Nanobody variants against an Asp23/Gls24 family protein

The target is an Asp23/Gls24 family envelope stress response protein from Actinomycetes, possibly a single domain of it: MPSYRVTLVVGALAPGVAPASVLPAARDAALELAVVEASDVQVVSGQARLVVRFAAESRELARQIGGHVASTVGTIAEVESWRITERVKSAWL

The starting binder is a 125-residue nanobody: QVQLQESGGGLVQPGSSLRLSCAASGFTFSEHLMHWVRQAPGKGPEWVSIITKRSHFTNYATSVKGRFSISRDNPSKTLYLQMNSLRPEDSAVYYCARGRGGVENYLSVDAVDYRGQGTQVTVSS

Folding the sequences together gives this model.
Amino acid sequence: MPSYRVTLVVGALAPGVAPASVLPAARDAALELAVVEASDVQVVSGQARLVVRFAAESRELARQIGGHVASTVGTIAEVESWRITERVKSAWL
Amino acid sequence: QVQLQESGGGLVQPGSSLRLSCAASGFTFSEHLMHWVRQAPGKGPEWVSIITKRSHFTNYATSVKGRFSISRDNPSKTLYLQMNSLRPEDSAVYYCARGRGGVENYLSVDAVDYRGQGTQVTVSS
Repeated sequence: MPSYRVTLVVGALAPGVAPASVLPAARDAALELAVVEASDVQVVSGQARLVVRFAAESRELARQIGGHVASTVGTIAEVESWRITERVKSAWL
Repeated sequence: QVQLQESGGGLVQPGSSLRLSCAASGFTFSEHLMHWVRQAPGKGPEWVSIITKRSHFTNYATSVKGRFSISRDNPSKTLYLQMNSLRPEDSAVYYCARGRGGVENYLSVDAVDYRGQGTQVTVSS
């Protein structure tokens, strides 16, 4: 089963949103449609990135799942960009 | 116990519309993604549509995309399927189905854990 990551670059939180709630929202959205393998928050150049890794049968299905994650997070925070990458050997492409 | 009761099927002419309803009970409806599945005589089950818990994501089988619309009303625990521009090949028993979540392919009939008894839709001249 191929492994994918959706990576979201997150900006401002909506008023009243706890920062700690944002990654769980991303993970739970992915769990709705997929088998979730891992989730994490990274800070790159002072900007938060949410990373959710999941299994999917194809890149097209993975894009649909990633779009759902981005849309769900977008109800509680600004999502500046998001992308899908696939695990290929030791790399994410 | 989980109960799903479909209604709204019938015999209609090609090009007609129907709206199917599904009343849910015995579980927290708002905490589950929901599907429509159909089965024509002599064929295996066919996945038709999905809607997520809060209706933020929907998807459809290629054969019905653009003609069918799934929706839900969480306060009334009801799932809907609006079927427009019906064709003879849409004739089937339509089932409301509860999703399992955390599956390898959410477009698969294997993504559901319970379904109702179904409602018959027959499209013929």

The site takes in the target's Met1, the stretch from Asp28 to Val35, Ala55 to Glu57, and a helical face running from Leu61 to Thr75. Numbering is sequential along each chain and follows no antibody scheme. Nothing here is measured; all structures and effects on binding are computed. Each variant edits the running best, which at first is the starting nanobody.

1. Can a variant with tryptophan in place of Val103 and lysine in place of Asn105 out-bind the running best? Result: No, it is predicted to fall far short. In CDR3, Val103 grazes target residues 33 to 35, and Asn105 hydrogen-bonds to target Glu57. The variant cannot be placed reliably, perhaps because tryptophan is too bulky or lysine cannot reproduce that bond.

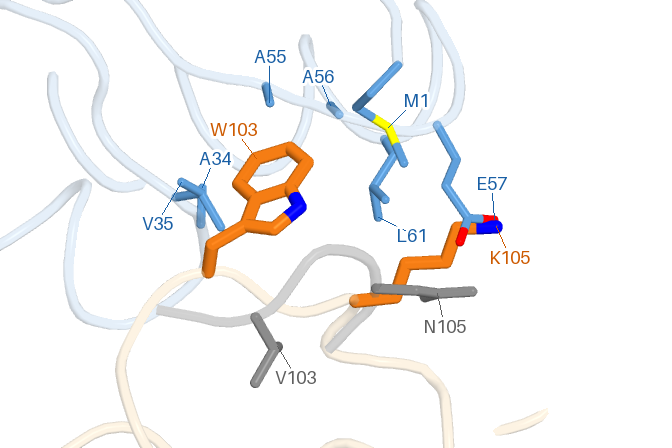
Trp103 and Lys105 overlaid on the earlier pose near target Val35 and Glu57, with old side chains gray, new ones orange and target residues blue. Here and below, any dashes link polar atoms that lie close in one sampled model; the text follows the consensus of the predictions, so the two can differ.

2. Is a variant with aspartate in place of Arg54 worth synthesizing for tighter binding? Result: No, it is expected to bind worse. Arg54 in CDR2 has no consistent partner, yet the variant's pose becomes uncertain. The charge reversal may matter, but the contacts do not explain the loss.

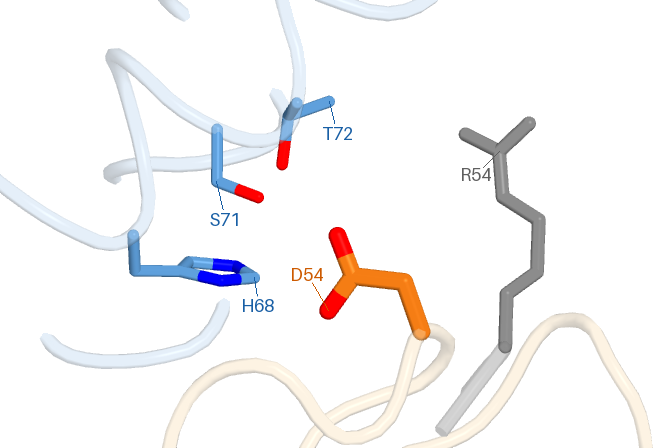
Aspartate in place of Arg54, with target His68, Ser71 and Thr72.

3. Would phenylalanine in place of Tyr106 tighten or loosen the grip on the target? Result: Tighten it, by prediction. This CDR3 ring still rests on target Leu33, Leu61 and Ile65, and trades its hydrogen bond to target Gln64 for packing. Such a largely nonpolar patch may prefer a ring without a hydroxyl. The edit carries forward.

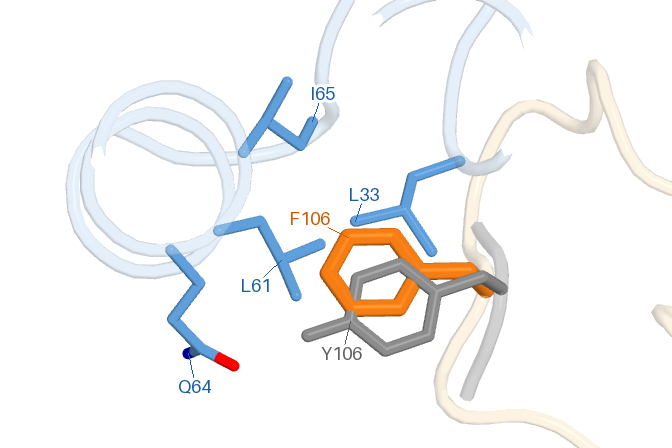
Phenylalanine in place of Tyr106, with target Leu33, Leu61, Gln64 and Ile65.

4. Is binding impaired by serine in place of Asn105 and leucine in place of Val112? Result: Yes, predicted binding is severely impaired. Asn105 bonds to target Glu57 and leans on target Leu61, while Val112 makes no lasting contact. No dependable pose emerges. Serine may be too short, though neither edit is tested alone.

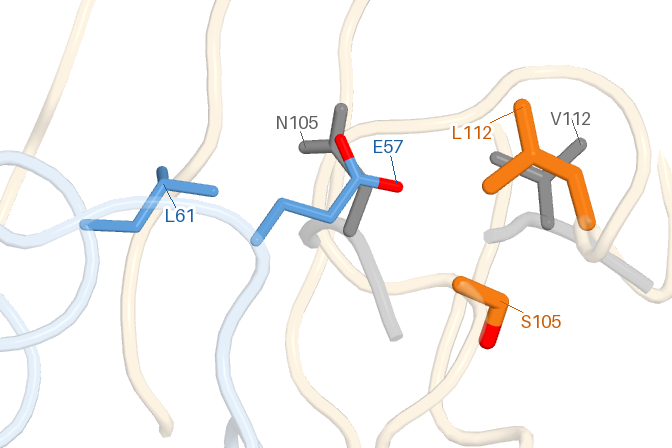
Ser105 and Leu112 overlaid on the earlier pose, with target Glu57 and Leu61.

5. Does a variant with alanine in place of Glu104 and tyrosine in place of Leu107 outperform the running best? Result: No, it is predicted to underperform badly. Glu104 touches target Met1 near the like-charged target Glu57, and Leu107 lies against target Leu61. Any relief from repulsion seems outweighed, but without a trustworthy pose the cause stays open.

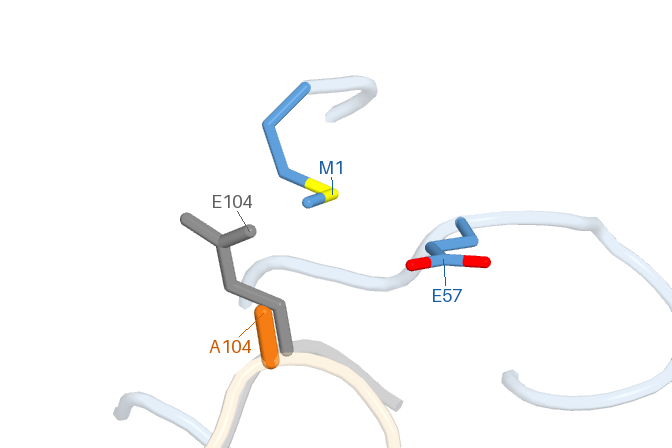
Ala104 overlaid on the earlier pose, with target Met1 and Glu57.

6. What is the expected affinity change with leucine in place of Asn59? Result: A large decrease. Asn59 in CDR2 hydrogen-bonds to target Gln64. Leucine is similar in size but has no amide, and the pose becomes uncertain, suggesting that this position needs a polar group.

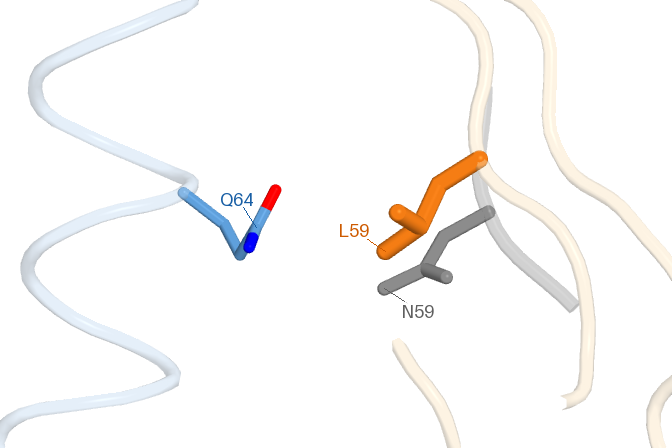
Leucine in place of Asn59, with target Gln64.

7. Can a variant with tyrosine in place of Lys53 and leucine in place of Gly102 out-bind the running best? Result: No, its predicted binding falls short. The original residues make backbone hydrogen bonds, Lys53 to target Glu32 and Gly102 to target Leu31. The variant has no reliable pose; leucine may crowd the close approach that glycine allows.

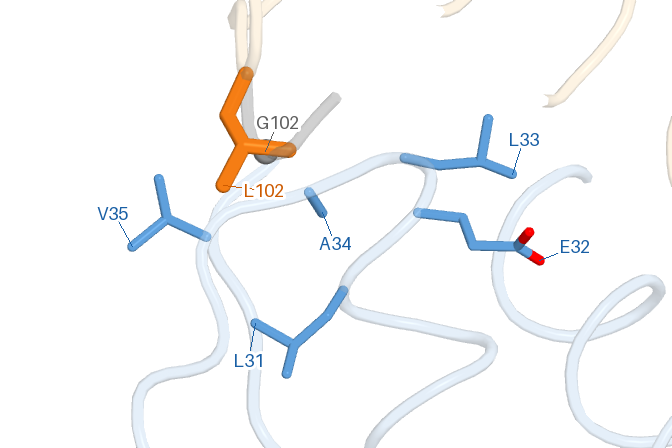
Leucine in place of Gly102, with target Leu31 through Val35.

8. Is a variant with isoleucine in place of His56 and arginine in place of Gly101 worth synthesizing? Result: Likely yes, with a large predicted gain. His56 only skims the target helix, whereas Ile56 settles against its His68, Ser71 and Thr72. Gly101 brushes target Leu31 and Glu32, and Arg101 finds no stable partner. Better packing is a plausible cause, but the edits are not separated. Both carry forward.

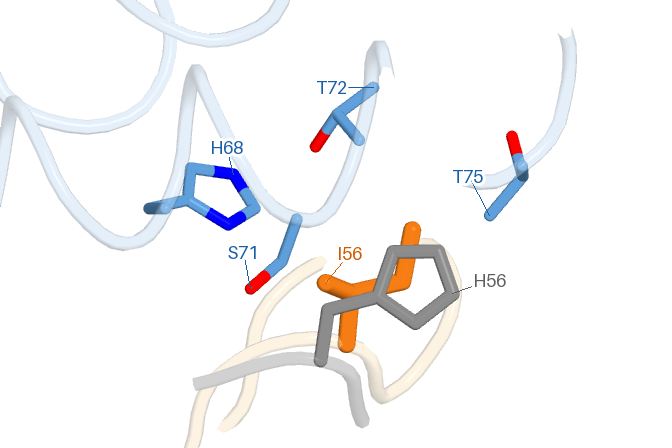
Isoleucine in place of His56, with target His68, Ser71 and Thr72.

9. Would leucine in place of Val103 tighten or loosen the grip? Result: Loosen it greatly, as modelled. Valine's light touch on target Leu33, Ala34 and Val35 disappears. Such faint contacts hardly explain the drop, though valine's branching near the backbone may favor a useful extended shape.

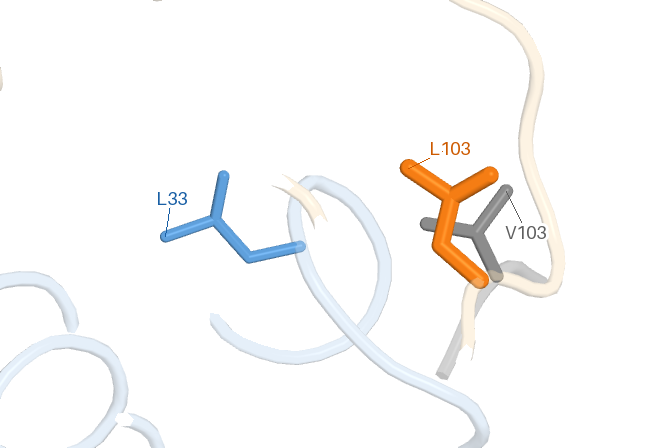
Leucine in place of Val103, with target Leu33.

10. Is binding impaired by tyrosine in place of Lys53 and threonine in place of Ile56? Result: Yes, heavily, in the prediction. Tyr53 keeps the backbone bond to target Glu32 but loses the salt bridge that Lys53 now makes with target Asp28. Smaller, polar Thr56 only grazes target Glu32 and His68, giving up isoleucine's packing. Either loss could contribute.

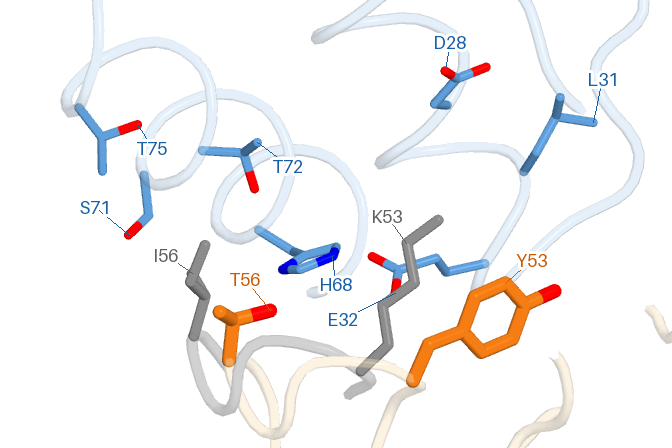
The Tyr53 and Thr56 edits, with target Asp28, Glu32 and His68.

11. Does a variant with glycine in place of Glu104 and tyrosine in place of Leu107 outperform the running best? Result: No, it is predicted to underperform. Gly104 sheds the charge but also the packing on target Met1. Tyr107 stays on target Leu61 and bonds to target Gln64, which loses its contacts with binder Asn59 and Phe106. Tyrosine may be displacing better partners.

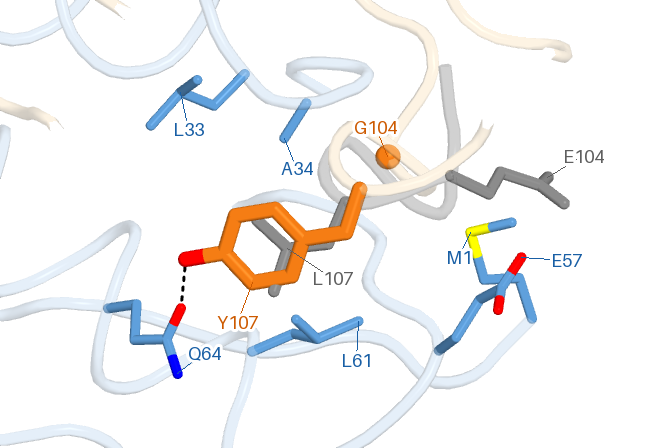
The Gly104 and Tyr107 edits, with target Met1, Leu61 and Gln64.

12. What is the expected affinity change with alanine in place of binder Leu33 and valine in place of Glu104? Result: An increase. Ala33 in CDR1 gives up most of leucine's contact with target Glu32. Val104 stays on target Met1 and gains packing and a backbone bond with target Glu57, plausibly because the repulsion is gone. Elsewhere, binder Thr52 reaches target Leu33, Arg101 forms a salt bridge with target Asp28, and Val103 pairs backbones with target Val35. Both edits carry forward and share the credit.

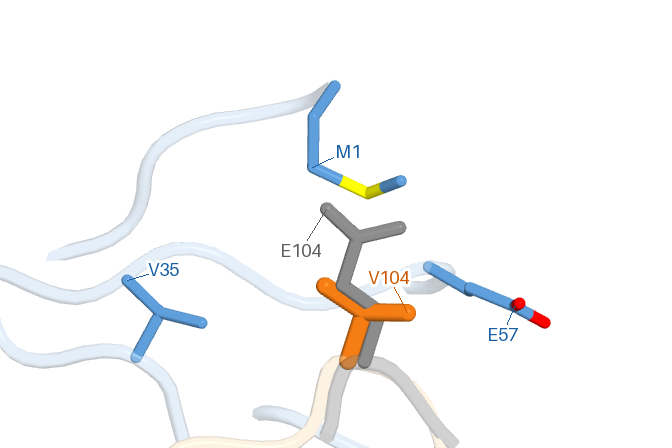
Valine in place of Glu104, with target Met1, Val35 and Glu57.

13. Can a variant with arginine in place of Thr52 and lysine in place of Val103 out-bind the running best? Result: No, it is computed to fall far short. Thr52 nestles among target Glu32, Leu33 and His68, and Val103 bonds to target Val35. No convincing pose remains, so long, charged side chains may not fit here.

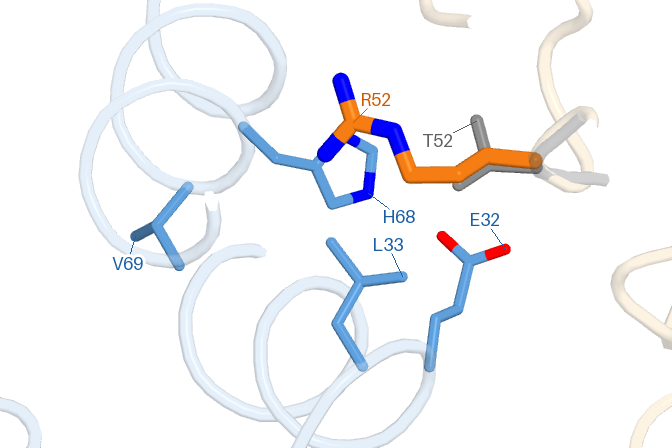
Arg52 overlaid on the earlier pose, with target Glu32, Leu33 and His68.

14. Is a variant with lysine in place of Thr52 and glutamine in place of Gly102 worth synthesizing? Result: No, it is expected to bind much worse. The variant cannot be positioned with confidence. Added bulk could disrupt Thr52's snug packing, Gly102's backbone bond to target Leu31, or both.

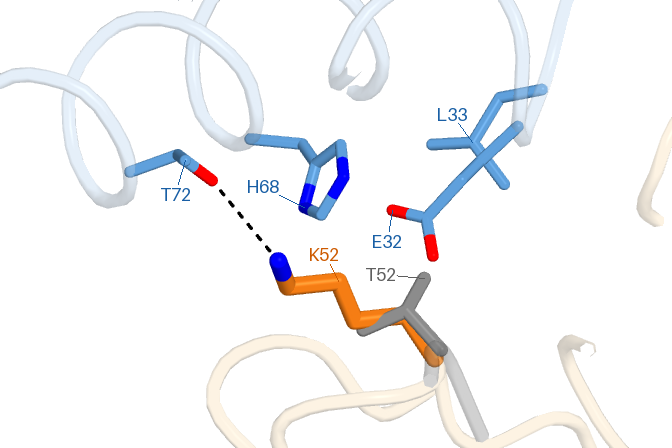
Lysine in place of Thr52, with target Glu32, Leu33 and His68.

15. Would isoleucine in place of Val104 tighten or loosen the grip? Result: Neither, by prediction. Isoleucine still covers target Met1 and Glu57, but the backbone bond to the latter is lost, as is binder Asn105's contact with target Leu61. The extra carbon seems to offer no net benefit, and valine stays.

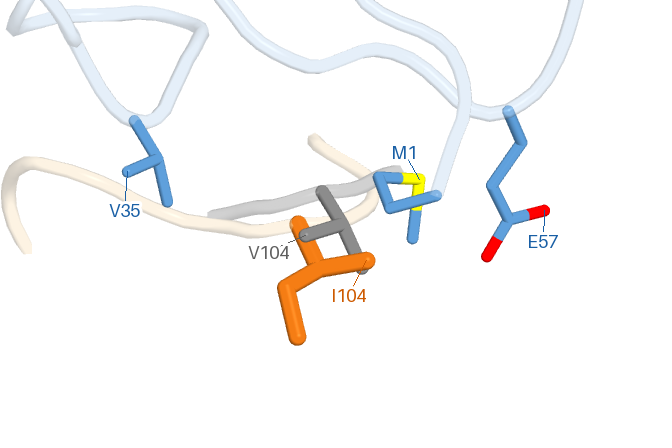
Isoleucine in place of Val104, with target Met1, Val35 and Glu57.

16. Is binding impaired by asparagine in place of Gly102 and threonine in place of Val104? Result: No, predicted binding is preserved. Asn102 loses the bond to target Leu31 and just brushes target Val35. Thr104 stays on target Met1 and replaces valine's backbone pairing with another hydrogen bond to target Glu57, which may compensate. Neither edit is kept.

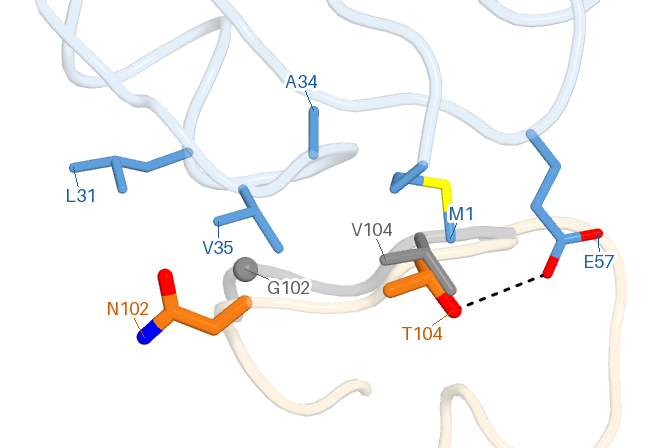
The Asn102 and Thr104 edits, with target Met1, Leu31, Val35 and Glu57.

17. Does a variant with alanine in place of Thr52 and leucine in place of Arg54 outperform the running best? Result: No, its modelled binding is weaker. Ala52 scarcely reaches target Glu32 and His68, and Leu54 cannot make the hydrogen bond that Arg54 now has with target Thr75. Binder Ile56 also loses helix packing and Val104 its backbone bond, suggesting a wider shift.

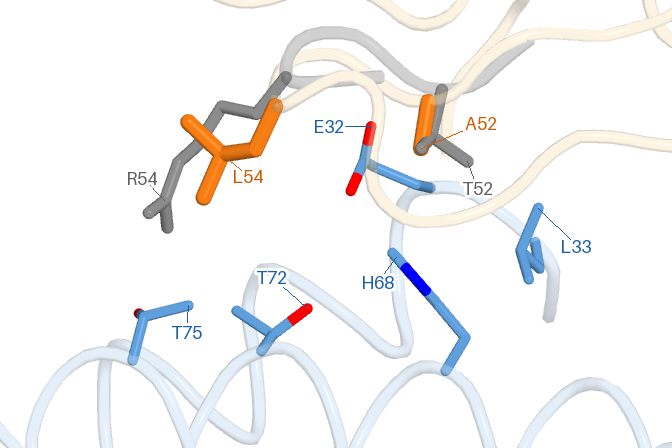
The Ala52 and Leu54 edits, with target Glu32, His68 and Thr75.

18. What is the expected affinity change with valine in place of Arg54 and arginine in place of Gly102? Result: A large decrease. Their respective bonds to target Thr75 and Leu31 vanish. Binder Arg101 also leaves target Asp28 and Leu31, and Val104 loses its backbone bond to target Glu57. A long side chain at 102 may unseat CDR3.

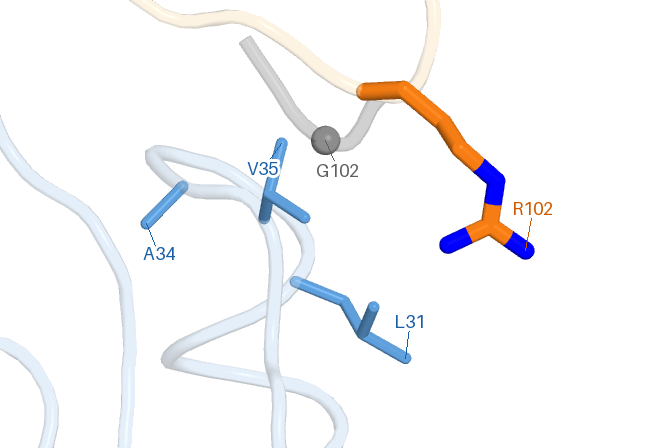
Arginine in place of Gly102, with target Leu31, Ala34 and Val35.

19. Can a variant with asparagine in place of Arg54 and threonine in place of Phe57 out-bind the running best? Result: No, a tie is predicted. Asn54 bonds to target Thr72 instead of Thr75. Phe57 spans target Leu33, Gln64 and His68; Thr57 holds only the histidine but adds a hydrogen bond to it. Binder Ala33 gains packing on target Glu32, while Ile56 loses it on target His68. The trades appear to balance, and neither edit is kept.

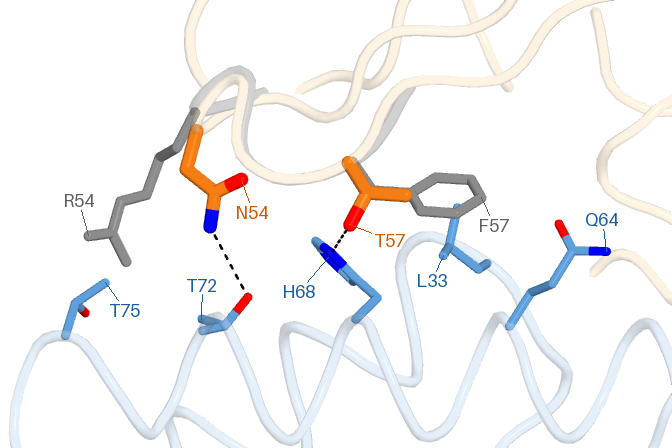
The Asn54 and Thr57 edits, with target Gln64, His68, Thr72 and Thr75.

The overall best is variant 12, which carries Ala33, Ile56, Arg101, Val104 and Phe106 and is predicted to bind far better than the start: QVQLQESGGGLVQPGSSLRLSCAASGFTFSEHAMHWVRQAPGKGPEWVSIITKRSIFTNYATSVKGRFSISRDNPSKTLYLQMNSLRPEDSAVYYCARGRRGVVNFLSVDAVDYRGQGTQVTVSS

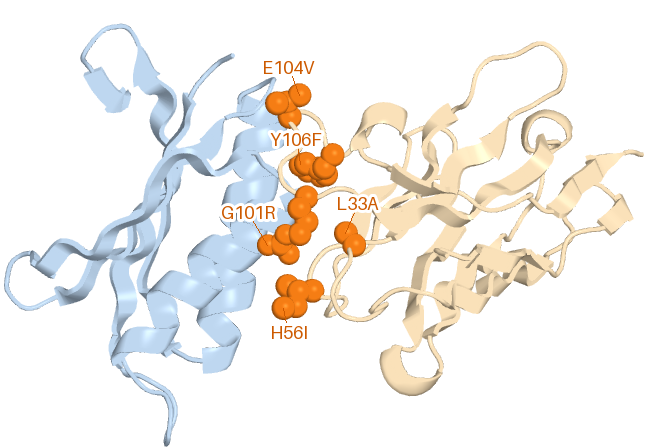
The final complex, with the target pale blue, the binder pale orange and side chains that differ from the start as orange spheres.

The predictions favor an interface carried by CDR2 and CDR3. Nonpolar side chains suit the target's helical face: binder Ile56 near target His68, and Phe106 and Leu107 on target Leu61. Amides suit binder positions 59 and 105, opposite target Gln64 and Glu57, while positive Lys53 and Arg101 pair with target Asp28. Compact residues are favored at binder Thr52 and at Gly102, Val103 and Val104, the last three bonding backbone to backbone with the target. There is some latitude: isoleucine is tolerated at 104, as are the pairs Asn102 with Thr104 and Asn54 with Thr57.

The clearest things to avoid, from single edits, are aspartate at binder position 54, leucine at 59 or 103, and a ring hydroxyl at 106. Less certainly, paired edits argue against long charged residues or alanine at 52, tyrosine at 53 or 107, nonpolar residues at 54, bulky ones at 102 or 103, and a negative charge at 104 beside target Glu57.